A phenylalanine on one of the target's strands marks this site on a general stress protein from Microbacteriaceae. It belongs to a hydrophobic patch bordered by charged loops and a largely nonpolar helical stretch.

Target sequence: MVTIARLVKASKIALLTTVTPSGQLHSRPLATQESDFDGDLWFFTQDPSSKVDDIRSNDQVNAAFESGKGYLSISGSATLVHDRDKINELWSPALEAWFPDGKDDPTVALIKVSAQSAEYWATNEPGVVTMFKIAKAVVTGSQPDIGDNKSVDL

Starting minibinder, 69 residues: GISLKEFLSRAAIALIIYFFLKDEELSEEEMYEEFLKAARKIMKKIGKKYGLSEEEAEEYYQYFLSLLQ

Co-folded model of the target and the binder:
């Protein structure tokens, strides 16, 4: 528990939602790993597992975040990644609590979520409001005004 | 290649994720400075990821800067 709590504190927690083969929605907390911030989210996972089976059946997922800044909802497509170079790049010693054999544990895999849309509900903190106003201006400036403001979609 | 519209949409999503996950709370002035630094890094990564030439990426970045005027 203490080790799990330390890992959670070092990373941001998403509630990752997957679609089961029967069409139900299942969610569980997973810590995102900091990476390139290029619109992809990365999560360590075990393969096999029910969430991995879900993703193999239907790659549409949602990652939801809550914090003092508000709420963020990311929808996108998930890919299972077993690439050793990427695992080594993202690996941190804190993960040894879940993978006692280390990064060479054969169950270690990555979920890559390629974000397709983002929806945000902000607190009224001035810095947060300013950041999202600028992001919104970027999207609006690339496309003529089509009415009221929306989430960012691809 | 990638269109300017798609480039900016991907950049906006990446910026939203970046700032939402950032641990620090920043003032308005600090946020603007951090935004410009992050935007340049993110747009460079997206340009490379989606096969823009350096000239194309710089052109798209300059357009982005003009939107801040």
């Amino acid at each position: 528990m203490v080790t799990i709590a330390r890992l959670v504190k070092a990373s941001k927690i998403a509630l990752l939602t997957t679609v089961t083969p029967s069409g139900q929605l299942h969610s569980r907390p997973l810590a995102t790993q900091e990476s390139d911030f290029d619109g992809d989210l990365w999560f360590f996972t075990q393969d096999p597992s029910s969430k991995v089976d879900d993703i193999r059946s239907n790659d549409q997922v949602n990652a939801a975040f809550e914090s003092g800044k508000g709420y963020l909802s990311i929808s996108g497509s998930a890919t299972l990644v077993h690439d050793r170079d990427k695992i080594n790049e993202l690996w941190s010693p804190a993960l040894e609590a879940w993978f006692p054999d280390g990064k060479d544990d054969p169950t270690v895999a990555l979920i890559k979520v390629s974000a397709q849309s983002a929806e945000y509900w902000a607190t009224n903190e001035p810095g947060v409001v300013t950041m999202f106003k600028i992001a919104k201006a970027v999207v609006t400036g690339s496309q003529p005004d089509i009415g009221d403001n929306k989430s960012v979609d691809l | 290649g990638i269109s300017l519209k798609e480039f900016l949409s991907r950049a906006a999503i990446a910026l939203i994720i970046y700032f939402f996950l950032k641990d620090e709370e920043l003032s308005e002035e600090e946020m603007y400075e951090e935004f410009l630094k992050a935007a340049r890094k993110i747009m460079k990564k997206i340009g490379k990821k989606y096969g823009l030439s350096e000239e194309e990426a710089e052109e798209y970045y300059q357009y982005f800067l003009s939107l801040l005027q």

The binder's first helix laid F20 and L21 against that phenylalanine, target F65, while its second and third helices reached target I134 and V138. All structures and binding outcomes here came from computational prediction, and none was measured. Each mutant was built on, and compared with, the best design so far, called the reference.

## Mutant 1: helix 1

When L15→V + I17→T was modeled, the complex was destabilized. Binder I17 had rested on target G39, L41 and I74, whereas threonine met F37, L72 and I74. Valine lost the faint touch of L15 on target M131. A smaller, polar side chain at 17 probably suited this greasy patch poorly, though the changes were not separated.

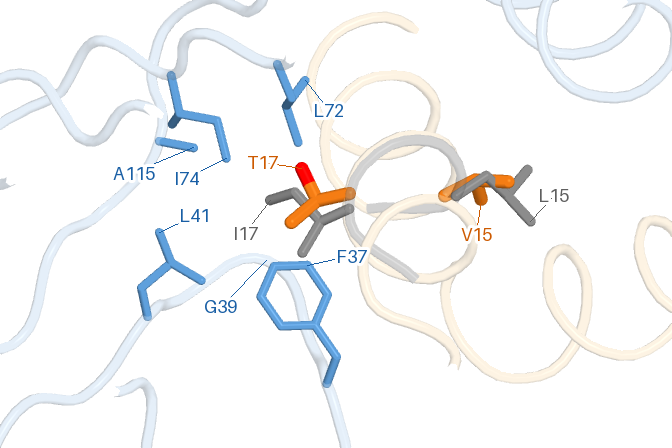
I17→T and L15→V near target F37, L41, L72 and I74, with old side chains gray, new ones orange and target residues blue. Only one of the repeated predictions is pictured each time, with dashes for its possible hydrogen bonds; the description keeps to bonds found in a majority of the models.

## Mutant 2: helices 2 and 3

With F35→Y + F64→M + Q69→A in place, the binder was predicted to outperform the reference. On helix 2, Y35 kept target I134 and added M131. On helix 3, M64 still lay against target V138, while terminal residue 69 remained free. Binder I16 also gained target L72 and M131. Broader hydrophobic packing may explain the gain, but no single change could be credited. All three were carried into the new reference.

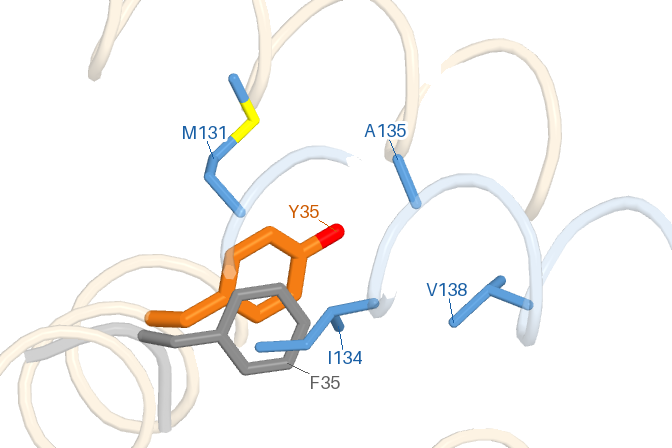
F35→Y beside target M131, I134, A135 and V138.

## Mutant 3: positions 19, 21 and 46

The F19→Y + L21→W + I46→K mutant's predicted binding fell far below the reference's. Binder F19 had touched target M131, L21 had met target K12 and F65, and I46 on helix 2 had grazed target D38. The mutant could not be placed reliably, so crowding by tryptophan remained only a guess.

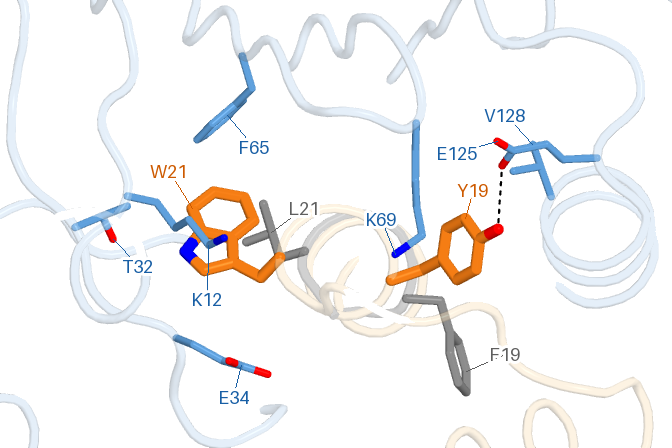
L21→W and F19→Y with target K12, F65, K69 and V128.

## Mutant 4: around the first loop

Modeling L21→Y + D23→E + M31→Y strongly destabilized the complex. Binder residue 21 left target F65 for E34, F37 and a hydrogen bond to T32. In the loop, E23 traded the salt bridge with target K12 for hydrogen bonds to S67 and Y120. Y31 lost methionine's packing against target G127, T130 and M131. The new polar contacts apparently did not repay these losses.

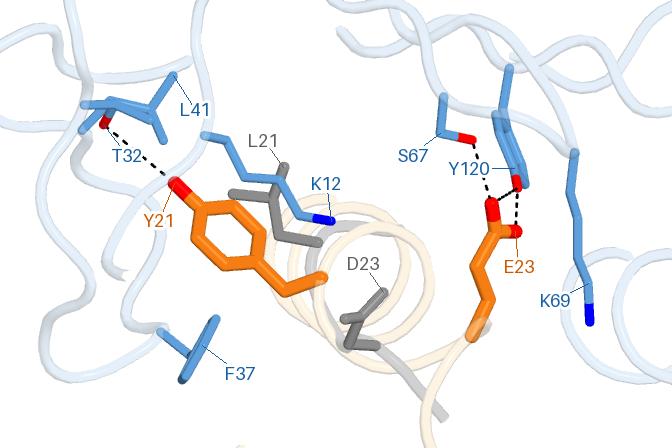
L21→Y and D23→E among target K12, T32, S67 and Y120.

## Mutant 5: positions 10, 17 and 23

Carrying R10→K + I17→H + D23→G, the binder was predicted to do far worse than the reference. No dependable arrangement emerged. Binder R10 had leaned on target L154, I17 on target F37, L41 and I74, and D23 had paired with target K12. Histidine would bring polarity into a hydrophobic patch and glycine cannot form a salt bridge, so either could have contributed.

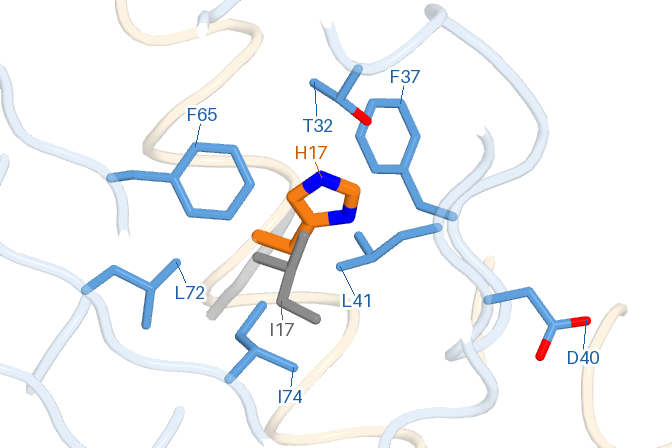
I17→H facing target F37, L41, F65 and I74.

## Mutant 6: positions 5, 10 and 32

Computed binding for K5→L + R10→A + Y32→A lagged far behind the reference. On helix 1, residue 5 let go of target Q143, and A10 only skimmed target L154. On helix 2, removing the Y32 ring ended its packing against target T130 and I134. The combined loss of contact surface was the likely cause.

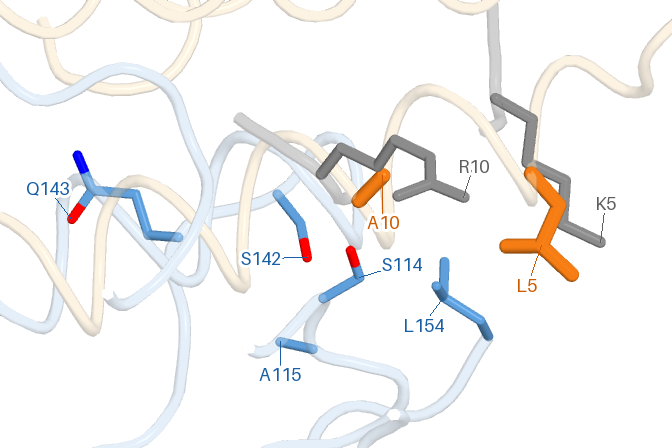
K5→L and R10→A near target S142, Q143 and L154.

## Mutant 7: helix 1 and the loop

When I16→A + Y18→L + L26→D was modeled, the complex was greatly destabilized. Binder I16 had nestled among target L72, Y120, M131, F132 and A135, linking the strand patch to the helical stretch. Y18 had met target F37, and the L26 backbone had hydrogen-bonded to that of target G127. With no trustworthy placement for the mutant, its contacts could not explain the result.

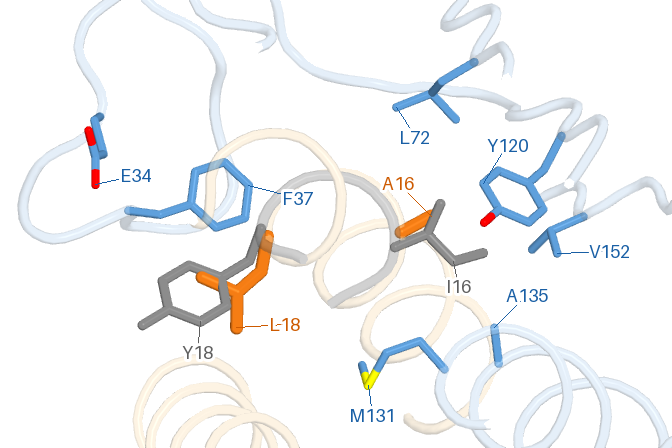
I16→A and Y18→L with target F37, L72, M131 and A135.

## Mutant 8: the end of helix 1

With Y18→L + L21→Q, the binder fell well short of the reference in the prediction. L18 still reached target F37, but Q21 gave up target F65 and hydrogen-bonded to T32. The binder shifted, and its F20 also lost target F65 and S67. Uncovering that phenylalanine plausibly cost more than a hydrogen bond returned.

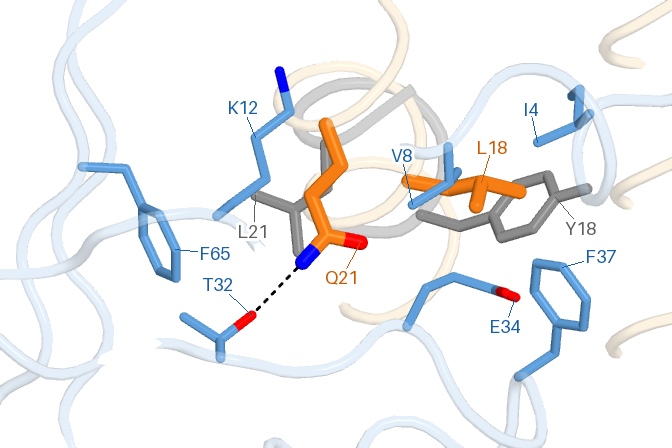
L21→Q and Y18→L beside target K12, T32, F37 and F65.

## Mutant 9: positions 9, 16 and 31

The S9→T + I16→A + M31→D mutant was predicted to bind far more weakly than the reference. Binder residue 9 exchanged a hydrogen bond to target Q143 for contact with V139 and L154. Of isoleucine's target neighbors, A16 retained only F132. D31 abandoned methionine's packing and sat near target E125, suggesting charge repulsion on top of an underfilled pocket.

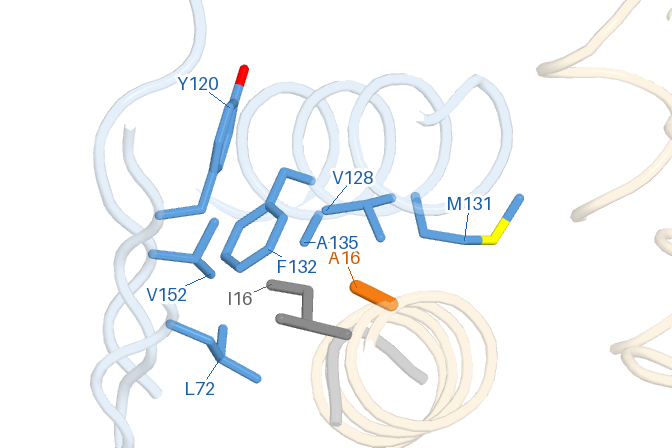
I16→A amid target L72, Y120, M131, F132 and A135.

## Mutant 10: the helix-to-loop junction

Introducing Y18→A + L21→P + E24→Q sharply destabilized the modeled complex. A18 stayed on target F37, but the binder moved, and residue 21 left target K12 and F65 for S67, K69, A122 and V128. Residue 24 lost its backbone hydrogen bond to target K69. Proline lacks an amide hydrogen and may also have distorted the helix end.

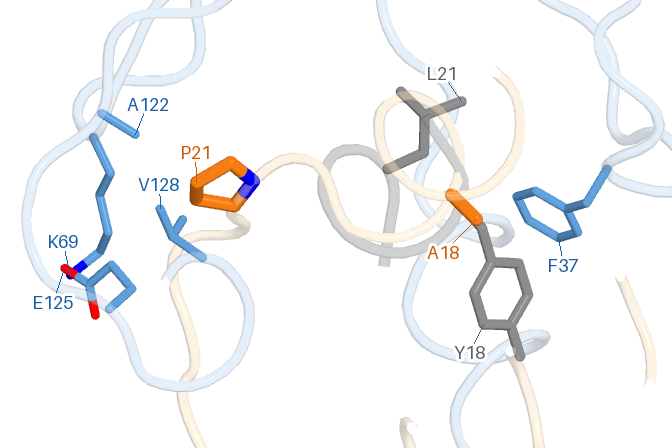
L21→P and Y18→A near target F37, K69 and V128, with the old binder laid onto the new pose.

## Mutant 11: positions 8, 18 and 50

With L8→Y + Y18→K + Y50→L in place, the binder was predicted to underperform the reference by a wide margin. Binder residues 8 and 18 kept their target partners, V138 and F37, and residue 50 on helix 2 stayed off the interface. Although binder K5 and I16 lost target Q143 and L72 respectively, the contacts did not readily explain so large a drop.

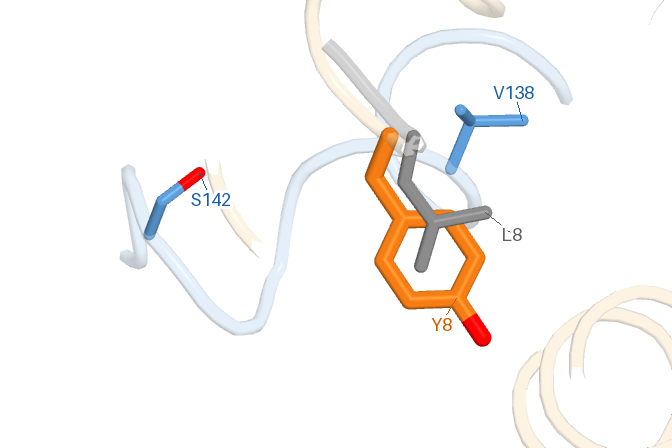
L8→Y next to target V138 and S142.

## Mutant 12: positions 8 and 26

Predicted binding for L8→I + L26→D was weaker than the reference's. Binder residue 8 moved from target V138 to A135, K136 and V139, and loop residue 26 lost its backbone bond to target G127. The binder shifted, perhaps because a β-branched side chain fitted differently or because the loop had come loose.

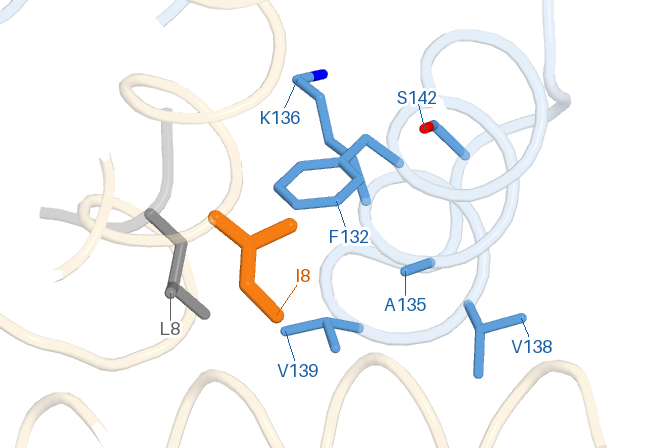
L8→I against target A135, K136, V138 and V139.

## Mutant 13: positions 5 and 12

When K5→H + A12→H was modeled, the complex was stabilized. Binder K5 had simply rested on target Q143, whereas H5 packed against target V139, S142 and Q143 and hydrogen-bonded to S142 and the V139 backbone. Two turns along helix 1, H12 replaced alanine's glancing contacts with packing on target A135 and V138. Rings able both to pack and to hydrogen-bond seemed to suit this helix end. Both changes entered the reference, their separate shares unknown.

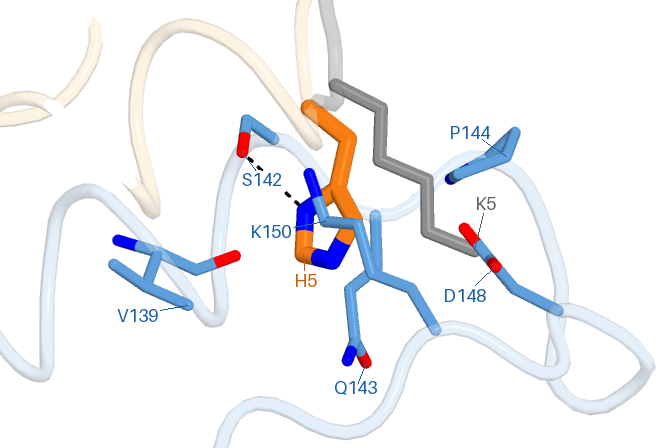
K5→H beside target V139, S142 and Q143.

## Mutant 14: along helix 1

Bearing H5→F + H12→A + F19→Y, the binder was computed to trail the reference badly. F5, whose ring lacks histidine's nitrogens, lost the hydrogen bonds and only brushed target Q143. A12 kept target V138 but exchanged A135 for V152. Y19 engaged target K69, V128 and M131, yet the binder shifted and its I16 lost target L72 and A135. The histidines may have helped hold the helix in register.

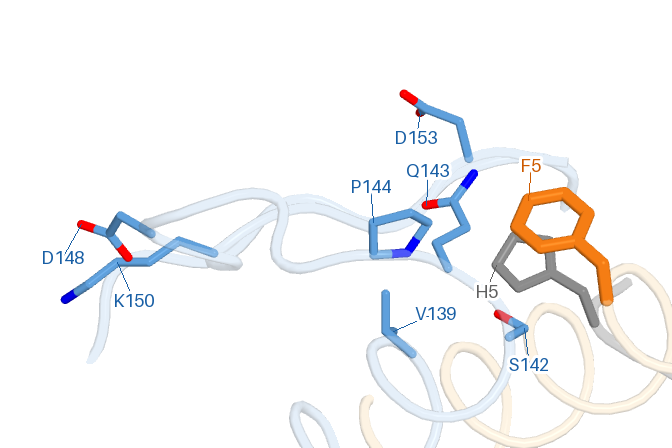
H5→F near target V139, S142 and Q143.

## Mutant 15: helices 1 and 3

The F7→L + L67→V mutant's predicted binding was far poorer than the reference's. Binder L67 had spanned target V138, G141 and S142, while the shorter valine reached only G141. Binder residue 7 had no lasting target contact in either form, though it might have mattered to the binder's own fold.

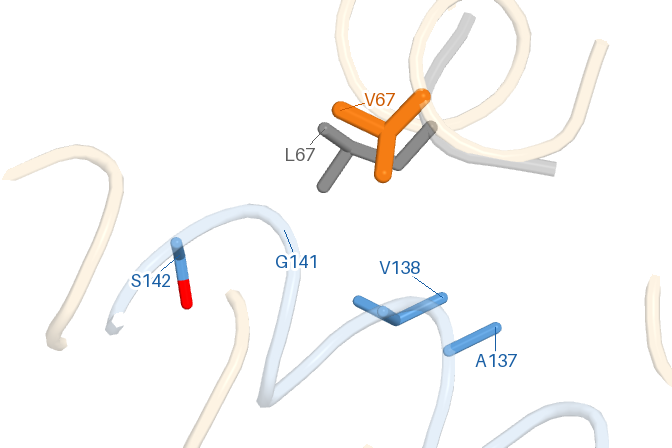
L67→V opposite target V138, G141 and S142.

## Mutant 16: positions 6, 16 and 68

Modeling E6→D + I16→M + L68→A left the complex much less stable. Binder residue 16 swung from target L72, F132 and A135 to A118 and Y120, and A68 lost leucine's hold on target I134 and V138. Residue 6 stayed clear of the target, but its neighbor H5 lost its hydrogen bonds. Both helices seemed to loosen their grip on the target's helical stretch.

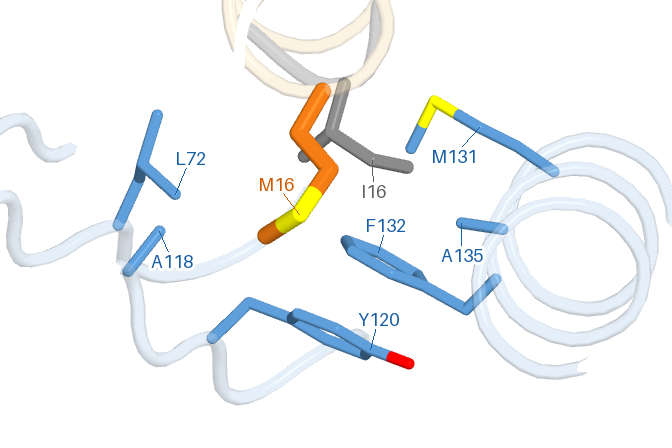
I16→M among target L72, A118, Y120 and F132.

## What the target wants

The best design was mutant 13, carrying K5→H + A12→H + F35→Y + F64→M + Q69→A. It was predicted to bind far better than the start, with a confidently modeled interface.

Final sequence: GISLHEFLSRAHIALIIYFFLKDEELSEEEMYEEYLKAARKIMKKIGKKYGLSEEEAEEYYQYMLSLLA

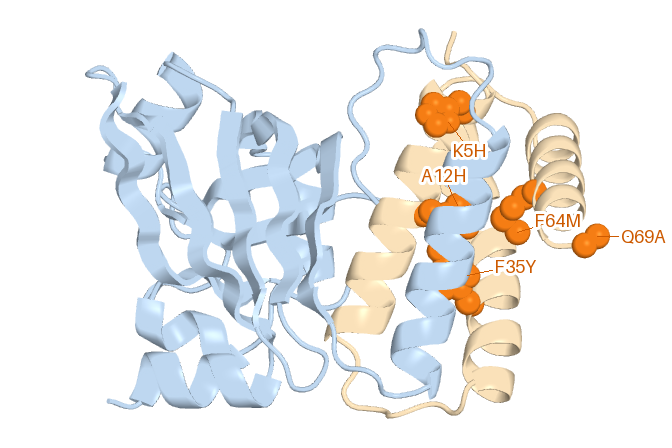
The final complex, with the target pale blue, the binder pale orange and side chains that differ from the start as orange spheres.

The predictions favored a hydrophobic face on binder helix 1, with I16 between target L72 and F132, I17 on target L41 and I74, and F20 and L21 over target F65. The target's helical stretch was best covered by substantial nonpolar or aromatic side chains, namely binder L8, M31, Y32, Y35, M64, L67 and L68, along with histidines at 5 and 12. At the rim, the favored design kept Y18 on target F37, D23 paired with target K12, and loop backbone bonds to target K69 and G127.

Because changes always came in groups, the cautions are inferences. The predictions argued against shrinking or reshaping binder I16, making 17 polar, replacing L21 with bulky, polar or helix-breaking residues, putting aspartate at 26 or 31, and trimming 32, 67 or 68. They favored new hydrogen bonds at the edge of the site, provided the hydrophobic center stayed seated.